Side-chain swaps in an antibody Fv modeled against an OmpR family regulator

The target was a DNA-binding response regulator of the OmpR family, possibly just one domain of it. Its site was a mostly helical surface where arginines lay among hydrophobic side chains.

Target sequence: MPYTILVADDEPAIRTMLEVILSADGHEIVAVPDGKAALDYLRDHTPDVMLLDIKMPHMDGFEICSRVKRVKRLRDTPVLLLTGFDDDQTRDHAKLVGADDIVYKPLSGKNLRGRVNQLVAARRP

Starting antibody Fv: VH: QVQLVQSGAEVKKPGASVKVSCKAFGYNFIFSAIHWVRQAPGQGLEWVGWISARSGGANYAQKFQGRVTMTRDTSISTAYMELSRLRSDDTAVYYCARITVLPDVKHIWGQGTMVTVSS VL: DIQMTQSPSSVSASVGDRVTIACRASESISDFLNWYQQRPGKAPQLLIYAASNLESGVPSRFSGSGSGTDFTLTINSLQPEDFATYYCQQNFSPLYTFGGGTKLEIK

All structures were computed, so every effect on binding is a prediction rather than a measurement. Binder residues are marked HC (heavy chain) or LC (light chain) and numbered sequentially along each chain; unmarked residues belong to the target.

In the starting model, the HC reached His58, Phe62, His93 and Leu96, the LC faced Leu39, Arg43 and Val71, and both met Arg67 and Arg70. Each candidate was made from, and compared with, the best design so far, called the parent.

The first candidate combined HC Phe31Tyr with LC Tyr49Val, and predicted binding was much weaker. HC Phe31 had rested against His93 and Leu96, and the framework residue LC Tyr49 against Arg70. The candidate could not be placed reliably, so any explanation is an inference: a hydroxyl may be unwelcome beside leucine, or valine too short to reach Arg70.

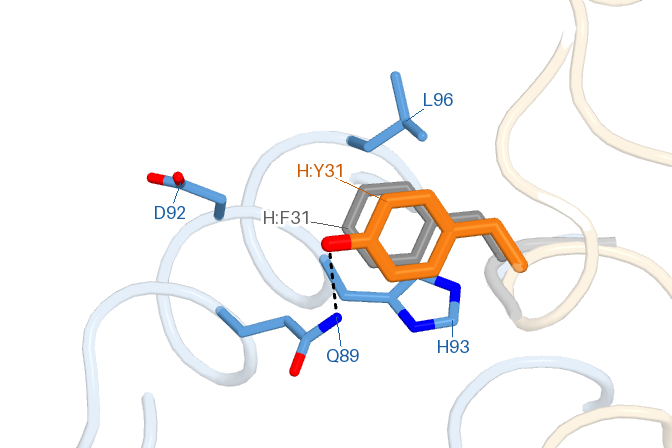
HC Phe31Tyr, with the old side chain gray, the new one orange, and target residues Gln89, Asp92, His93 and Leu96 blue. Throughout, dashed lines are the polar contacts of just the one model drawn; a bond that most other predictions lack is treated as absent in the text.

LC Glu27His with LC Tyr96Arg gave far lower predicted affinity. In the parent, LC Glu27 formed a salt bridge with Arg43, while LC Tyr96 lay against Arg67 and hydrogen-bonded to it. No dependable complex emerged, but removing an acid and adding a base plausibly suited these arginines poorly.

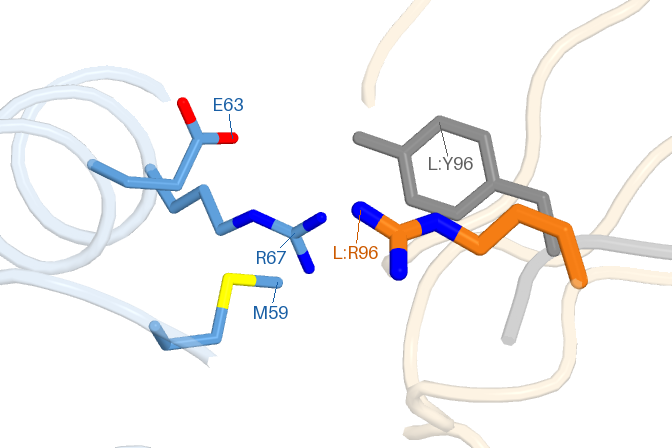
LC Tyr96Arg, overlaid on the parent's pose beside Met59, Glu63 and Arg67.

Pairing HC Trp50Asn with LC Asp31Ala had a strongly negative predicted effect. HC Trp50 had covered Met59, and LC Asp31 had touched Val71. Both replacements were smaller and may have left gaps, although the new arrangement was uncertain.

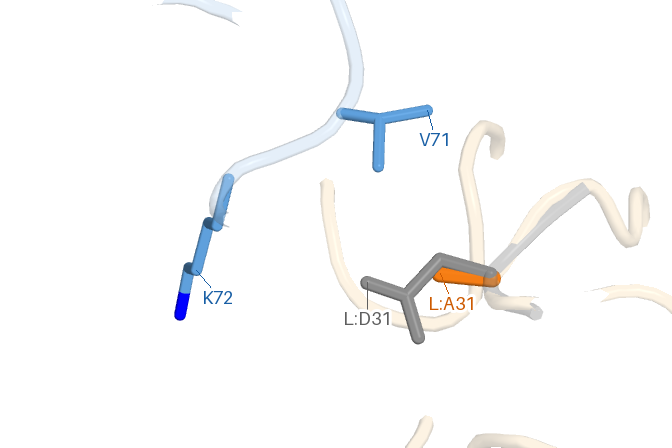
LC Asp31Ala, overlaid on the parent's pose near Val71 and Lys72.

HC Asn59Tyr, tried alone, made predicted binding much weaker. This CDR-H2 asparagine had hydrogen-bonded to both the backbone and the side chain of His58. Tyrosine's contacts could not be established, but a long ring probably cannot reproduce the bonding geometry of a compact amide.

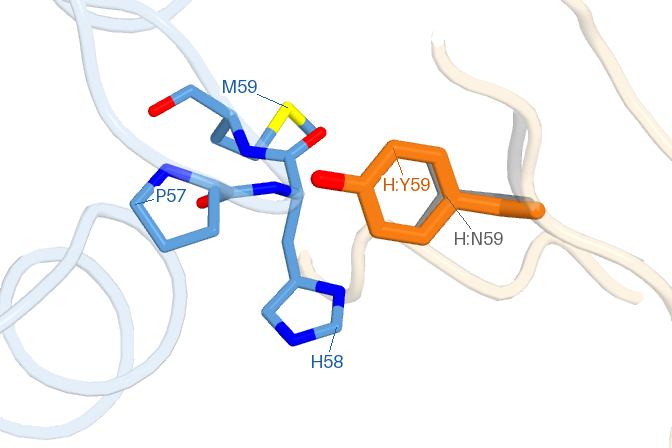
HC Asn59Tyr, superimposed on the parent beside Pro57, His58 and Met59.

With LC Phe92Gln, predicted affinity was far lower. The CDR-L3 phenylalanine had leaned on Leu39 and Arg43. The model gave no trustworthy placement, but flexible, polar glutamine was likely a poor substitute for a flat ring against leucine and the hydrocarbon stem of arginine.

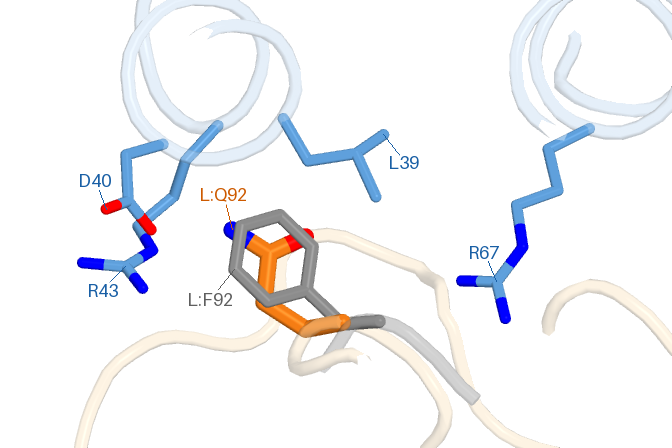
LC Phe92Gln, overlaid on the parent among Leu39, Asp40, Arg43 and Arg67.

The next candidate carried HC Pro103Gly and LC Ser28Tyr, and its predicted binding was much weaker. HC Pro103 had only grazed Arg70 and Leu96, whereas LC Ser28 sat against Arg43 and bonded to it through its own backbone. Glycine may have loosened CDR-H3, or tyrosine crowded Arg43; there was no reliable structure to decide between them.

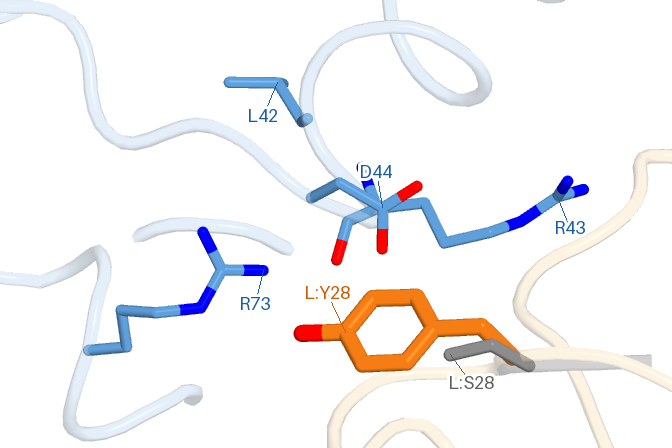
LC Ser28Tyr, superimposed on the parent near Leu42, Arg43, Asp44 and Arg73.

For HC Arg54Lys with LC Glu27Arg, the predicted effect was strongly negative. HC Arg54 had contacted Phe62 and hydrogen-bonded to Thr90, which lysine might do less well. The LC swap turned the acidic partner of Arg43 into a like charge. The pose was unresolved, though both candidates lacking LC Glu27 had now fared badly, each with a second swap.

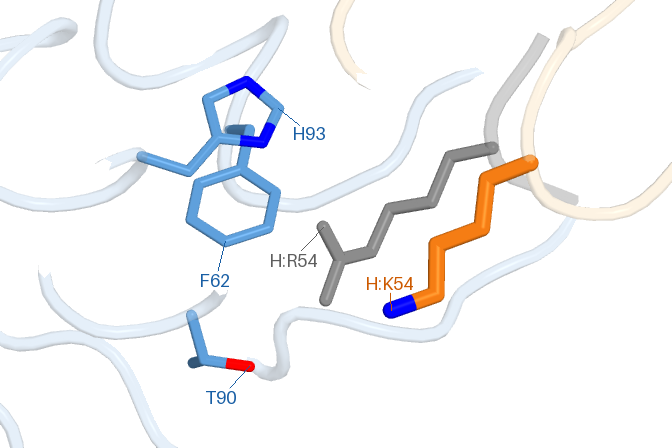
HC Arg54Lys, overlaid on the parent beside Phe62, Thr90 and His93.

HC Gly57Tyr with LC Ala50Val gave stronger predicted binding. HC Gly57 had made no consistent contact, but tyrosine reached the target loop at Pro57 and His58. LC Val50 pressed against Arg70, which alanine had only brushed. HC Pro103 also settled against Arg70, while HC Leu102 lost its backbone hydrogen bond to that residue. Added packing probably outweighed the loss, though neither swap was isolated. Both were carried into the new parent.

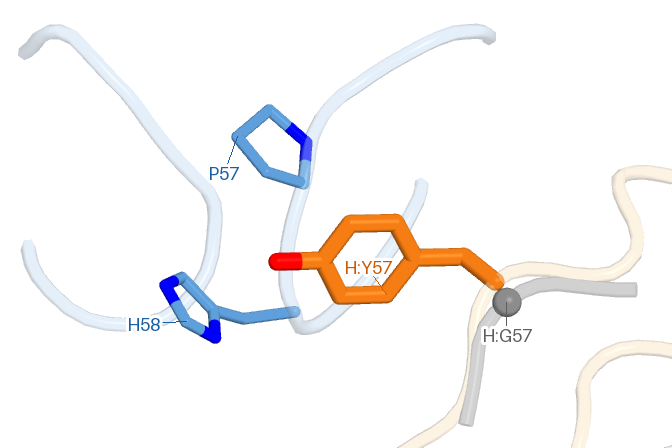
HC Gly57Tyr beside Pro57 and His58.

Predicted affinity was lower when HC Asn28Thr and LC Pro94Ile were added. HC position 28 lost a faint contact with Gln89. LC Pro94 had touched His58 in this parent, and isoleucine reached Lys36 and Met59 as well. The LC Phe92 backbone gained a hydrogen bond to Arg67, but LC Val50 came away from Arg70. These mixed changes did not clearly explain the result, and the parent was kept.

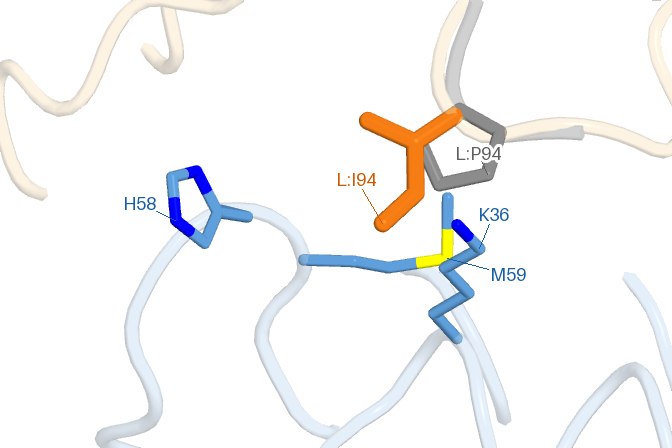
LC Pro94Ile among Lys36, His58 and Met59.

Combining HC Leu102Arg with LC Phe32Trp made predicted binding much weaker. HC Leu102 in CDR-H3 had nestled against Ser66 and Leu96, and LC Phe32 in CDR-L1 against Arg67 and Val71. With no dependable pose, either the new charge near Leu96 and Arg70 or the larger ring could have been responsible.

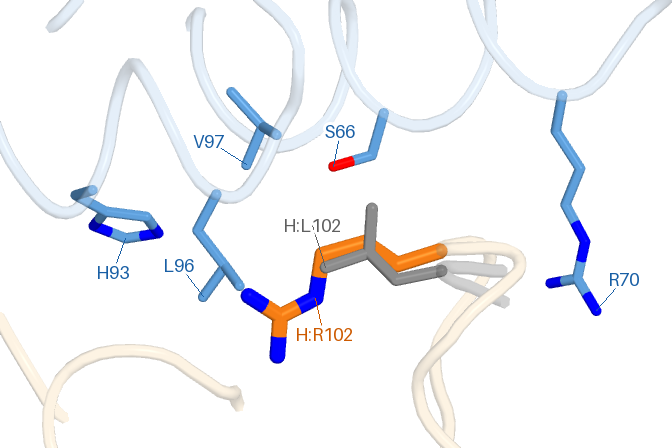
HC Leu102Arg with Ser66, Arg70, His93, Leu96 and Val97.

HC Leu102Arg was then paired with LC Ser30Glu, and the predicted effect was strongly negative. LC Ser30 had only skimmed Arg73. Glutamate might in principle pair with that arginine, but the complex was too uncertain to show it. Suspicion fell on the swap shared with the previous candidate, which put a charge on a hydrophobic patch.

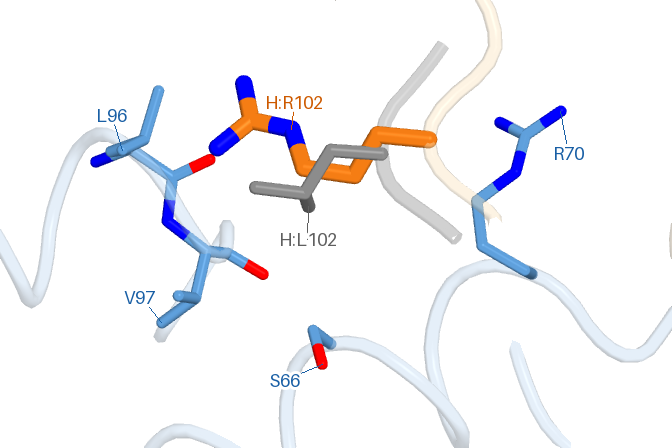
HC Leu102Arg, overlaid on the parent near Ser66, Arg70, Leu96 and Val97.

LC Phe32Trp together with the reversion LC Val50Ala gave higher predicted affinity. Tryptophan kept the contacts with Arg67 and Val71, extended to Leu39, Leu42 and Leu74, and hydrogen-bonded to the Arg67 backbone. Its indole offers a broader surface than phenylalanine and an NH donor, which probably suited this spot. LC Ala50 contacted Val71, whereas valine had met Arg70. Elsewhere, HC Leu102 regained its backbone bond to Arg70, and LC Ser30 touched Arg43 and bonded to Arg73. The credit could not be divided between the swaps, and this candidate became the parent.

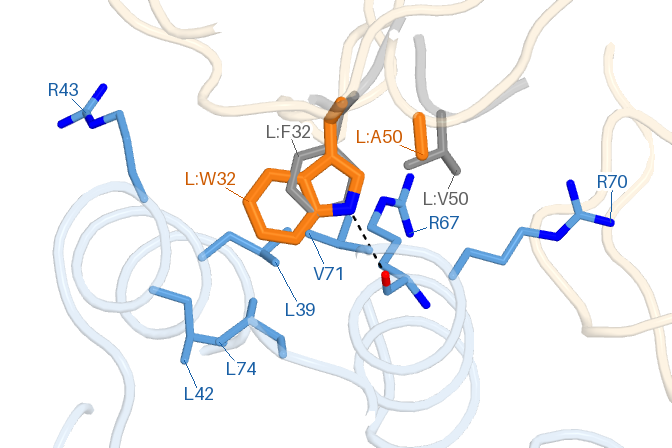
LC Phe32Trp and LC Val50Ala among Leu39, Leu42, Arg67, Arg70, Val71 and Leu74.

On this parent, HC Leu102Arg and LC Ser30Glu were tried again, and predicted binding was much weaker. HC Arg102 still touched Ser66 and Leu96 and bonded to the Leu96 backbone, but the Val97 contact and the backbone bond to Arg70 were gone. LC Glu30 lost the bond to Arg73 and scarcely reached Arg43. Although HC Ser52 gained a hydrogen bond to Asp60, HC Val101 lost its bond to Arg70, and both LC Glu27 and LC Ser28 lost theirs to Arg43. The swaps seemed to have disturbed their neighbors too.

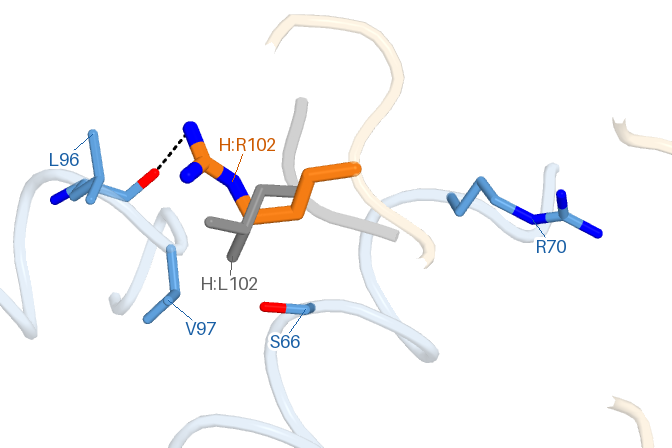
HC Leu102Arg beside Ser66, Arg70, Leu96 and Val97.

A candidate with HC Tyr57Leu and LC Phe92Leu had far lower predicted affinity. HC Leu57 gave up Pro57 and His58 for a glancing contact with Met56. LC Leu92 retained Leu39 and Arg43 but no longer reached Asp40. Hydrophobic character alone apparently could not replace a ring at one or both positions.

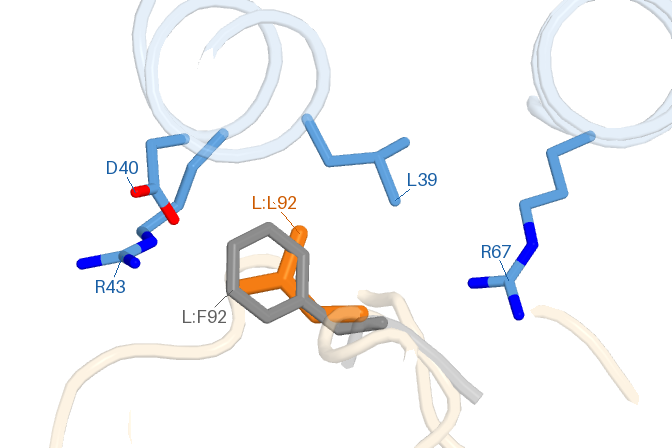
LC Phe92Leu with Leu39, Asp40, Arg43 and Arg67.

The predicted effect of HC Arg54Leu with HC Tyr57Leu was strongly negative. HC Leu54 stayed against Phe62 but could not make the hydrogen bond that arginine gave to His93 in this parent. HC Leu57 held His58 and lost Pro57. Both candidates with that leucine had lost Pro57, suggesting that tyrosine's reach mattered, though neither tested it alone.

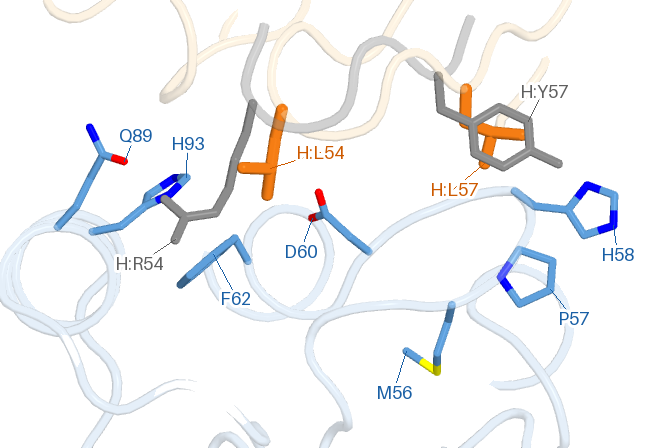
HC Arg54Leu and HC Tyr57Leu near Pro57, His58, Phe62 and His93.

HC Leu102Ile with LC Asp31Lys left predicted binding much weaker. HC Leu102 had fitted against Ser66, Leu96 and Val97 with its backbone bonded to Arg70, while LC Asp31 lay just within reach of Val71. The candidate had no reliable placement. Isoleucine branches closer to the backbone and may have fitted poorly, or lysine may have been repelled by this basic surface.

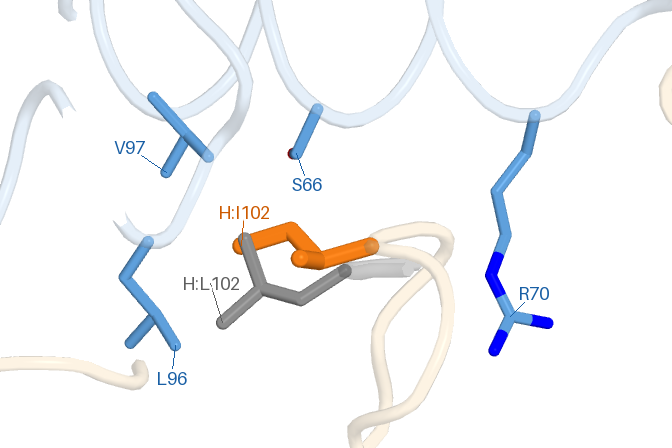
HC Leu102Ile, superimposed on the parent beside Ser66, Arg70, Leu96 and Val97.

LC Asn91Asp, tried alone, made predicted binding stronger. This CDR-L3 position kept its backbone hydrogen bond to Arg67 and gained a salt bridge with Arg70, while HC Arg54 lost its bond to His93. Aspartate is nearly the same shape as asparagine, so it probably supplied a complementary charge without upsetting the local fit. The swap was kept.

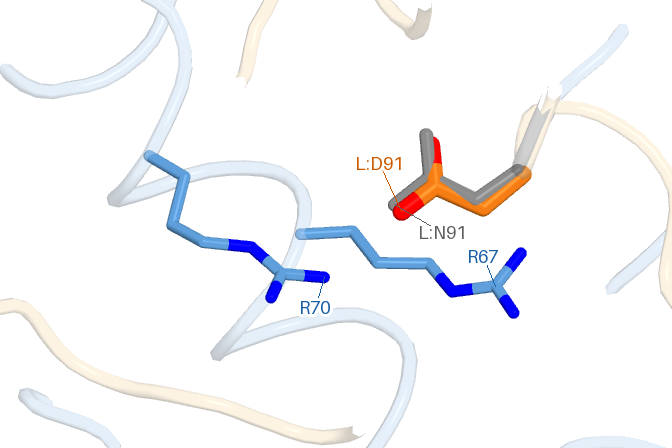
LC Asn91Asp with Arg67 and Arg70.

That candidate was the best overall, with much higher predicted affinity than the start and a confidently modeled interface. It carried HC Gly57Tyr, LC Phe32Trp and LC Asn91Asp, with LC position 50 back at alanine.

Final design: VH: QVQLVQSGAEVKKPGASVKVSCKAFGYNFIFSAIHWVRQAPGQGLEWVGWISARSGYANYAQKFQGRVTMTRDTSISTAYMELSRLRSDDTAVYYCARITVLPDVKHIWGQGTMVTVSS VL: DIQMTQSPSSVSASVGDRVTIACRASESISDWLNWYQQRPGKAPQLLIYAASNLESGVPSRFSGSGSGTDFTLTINSLQPEDFATYYCQQDFSPLYTFGGGTKLEIK

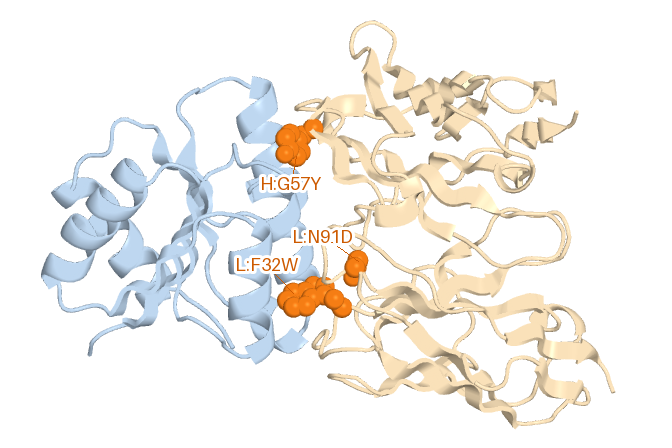
The final complex, with the target pale blue, the binder pale orange and side chains that differ from the start as orange spheres.

Against this target, the predictions favor broad rings on the hydrophobic patches and well-placed acids beside the arginines. On the LC, that means Trp32 against Leu39, Val71 and Leu74, with LC Phe92 on Leu39 and Arg43, LC Tyr96 on Arg67, and salt bridges from LC Glu27 to Arg43 and LC Asp91 to Arg70. They also favor HC Tyr57 and the compact amide of HC Asn59 at the His58 loop, a hydrogen-bonding HC Arg54 beside Phe62, and HC Leu102 on Leu96 and Val97. The evidence is most direct for HC Asn59, LC Asp91 and LC Phe92, where single swaps were compared; the rest comes from paired swaps and modeled contacts.

The predictions argue against adding positive charge near the target's arginines, trading interface rings for smaller side chains, and putting bulky residues where small ones already make hydrogen bonds. Nor is an acid near an arginine enough, since LC Glu30 formed no modeled salt bridge. The added charge that raised predicted affinity preserved the residue's shape and its existing bond.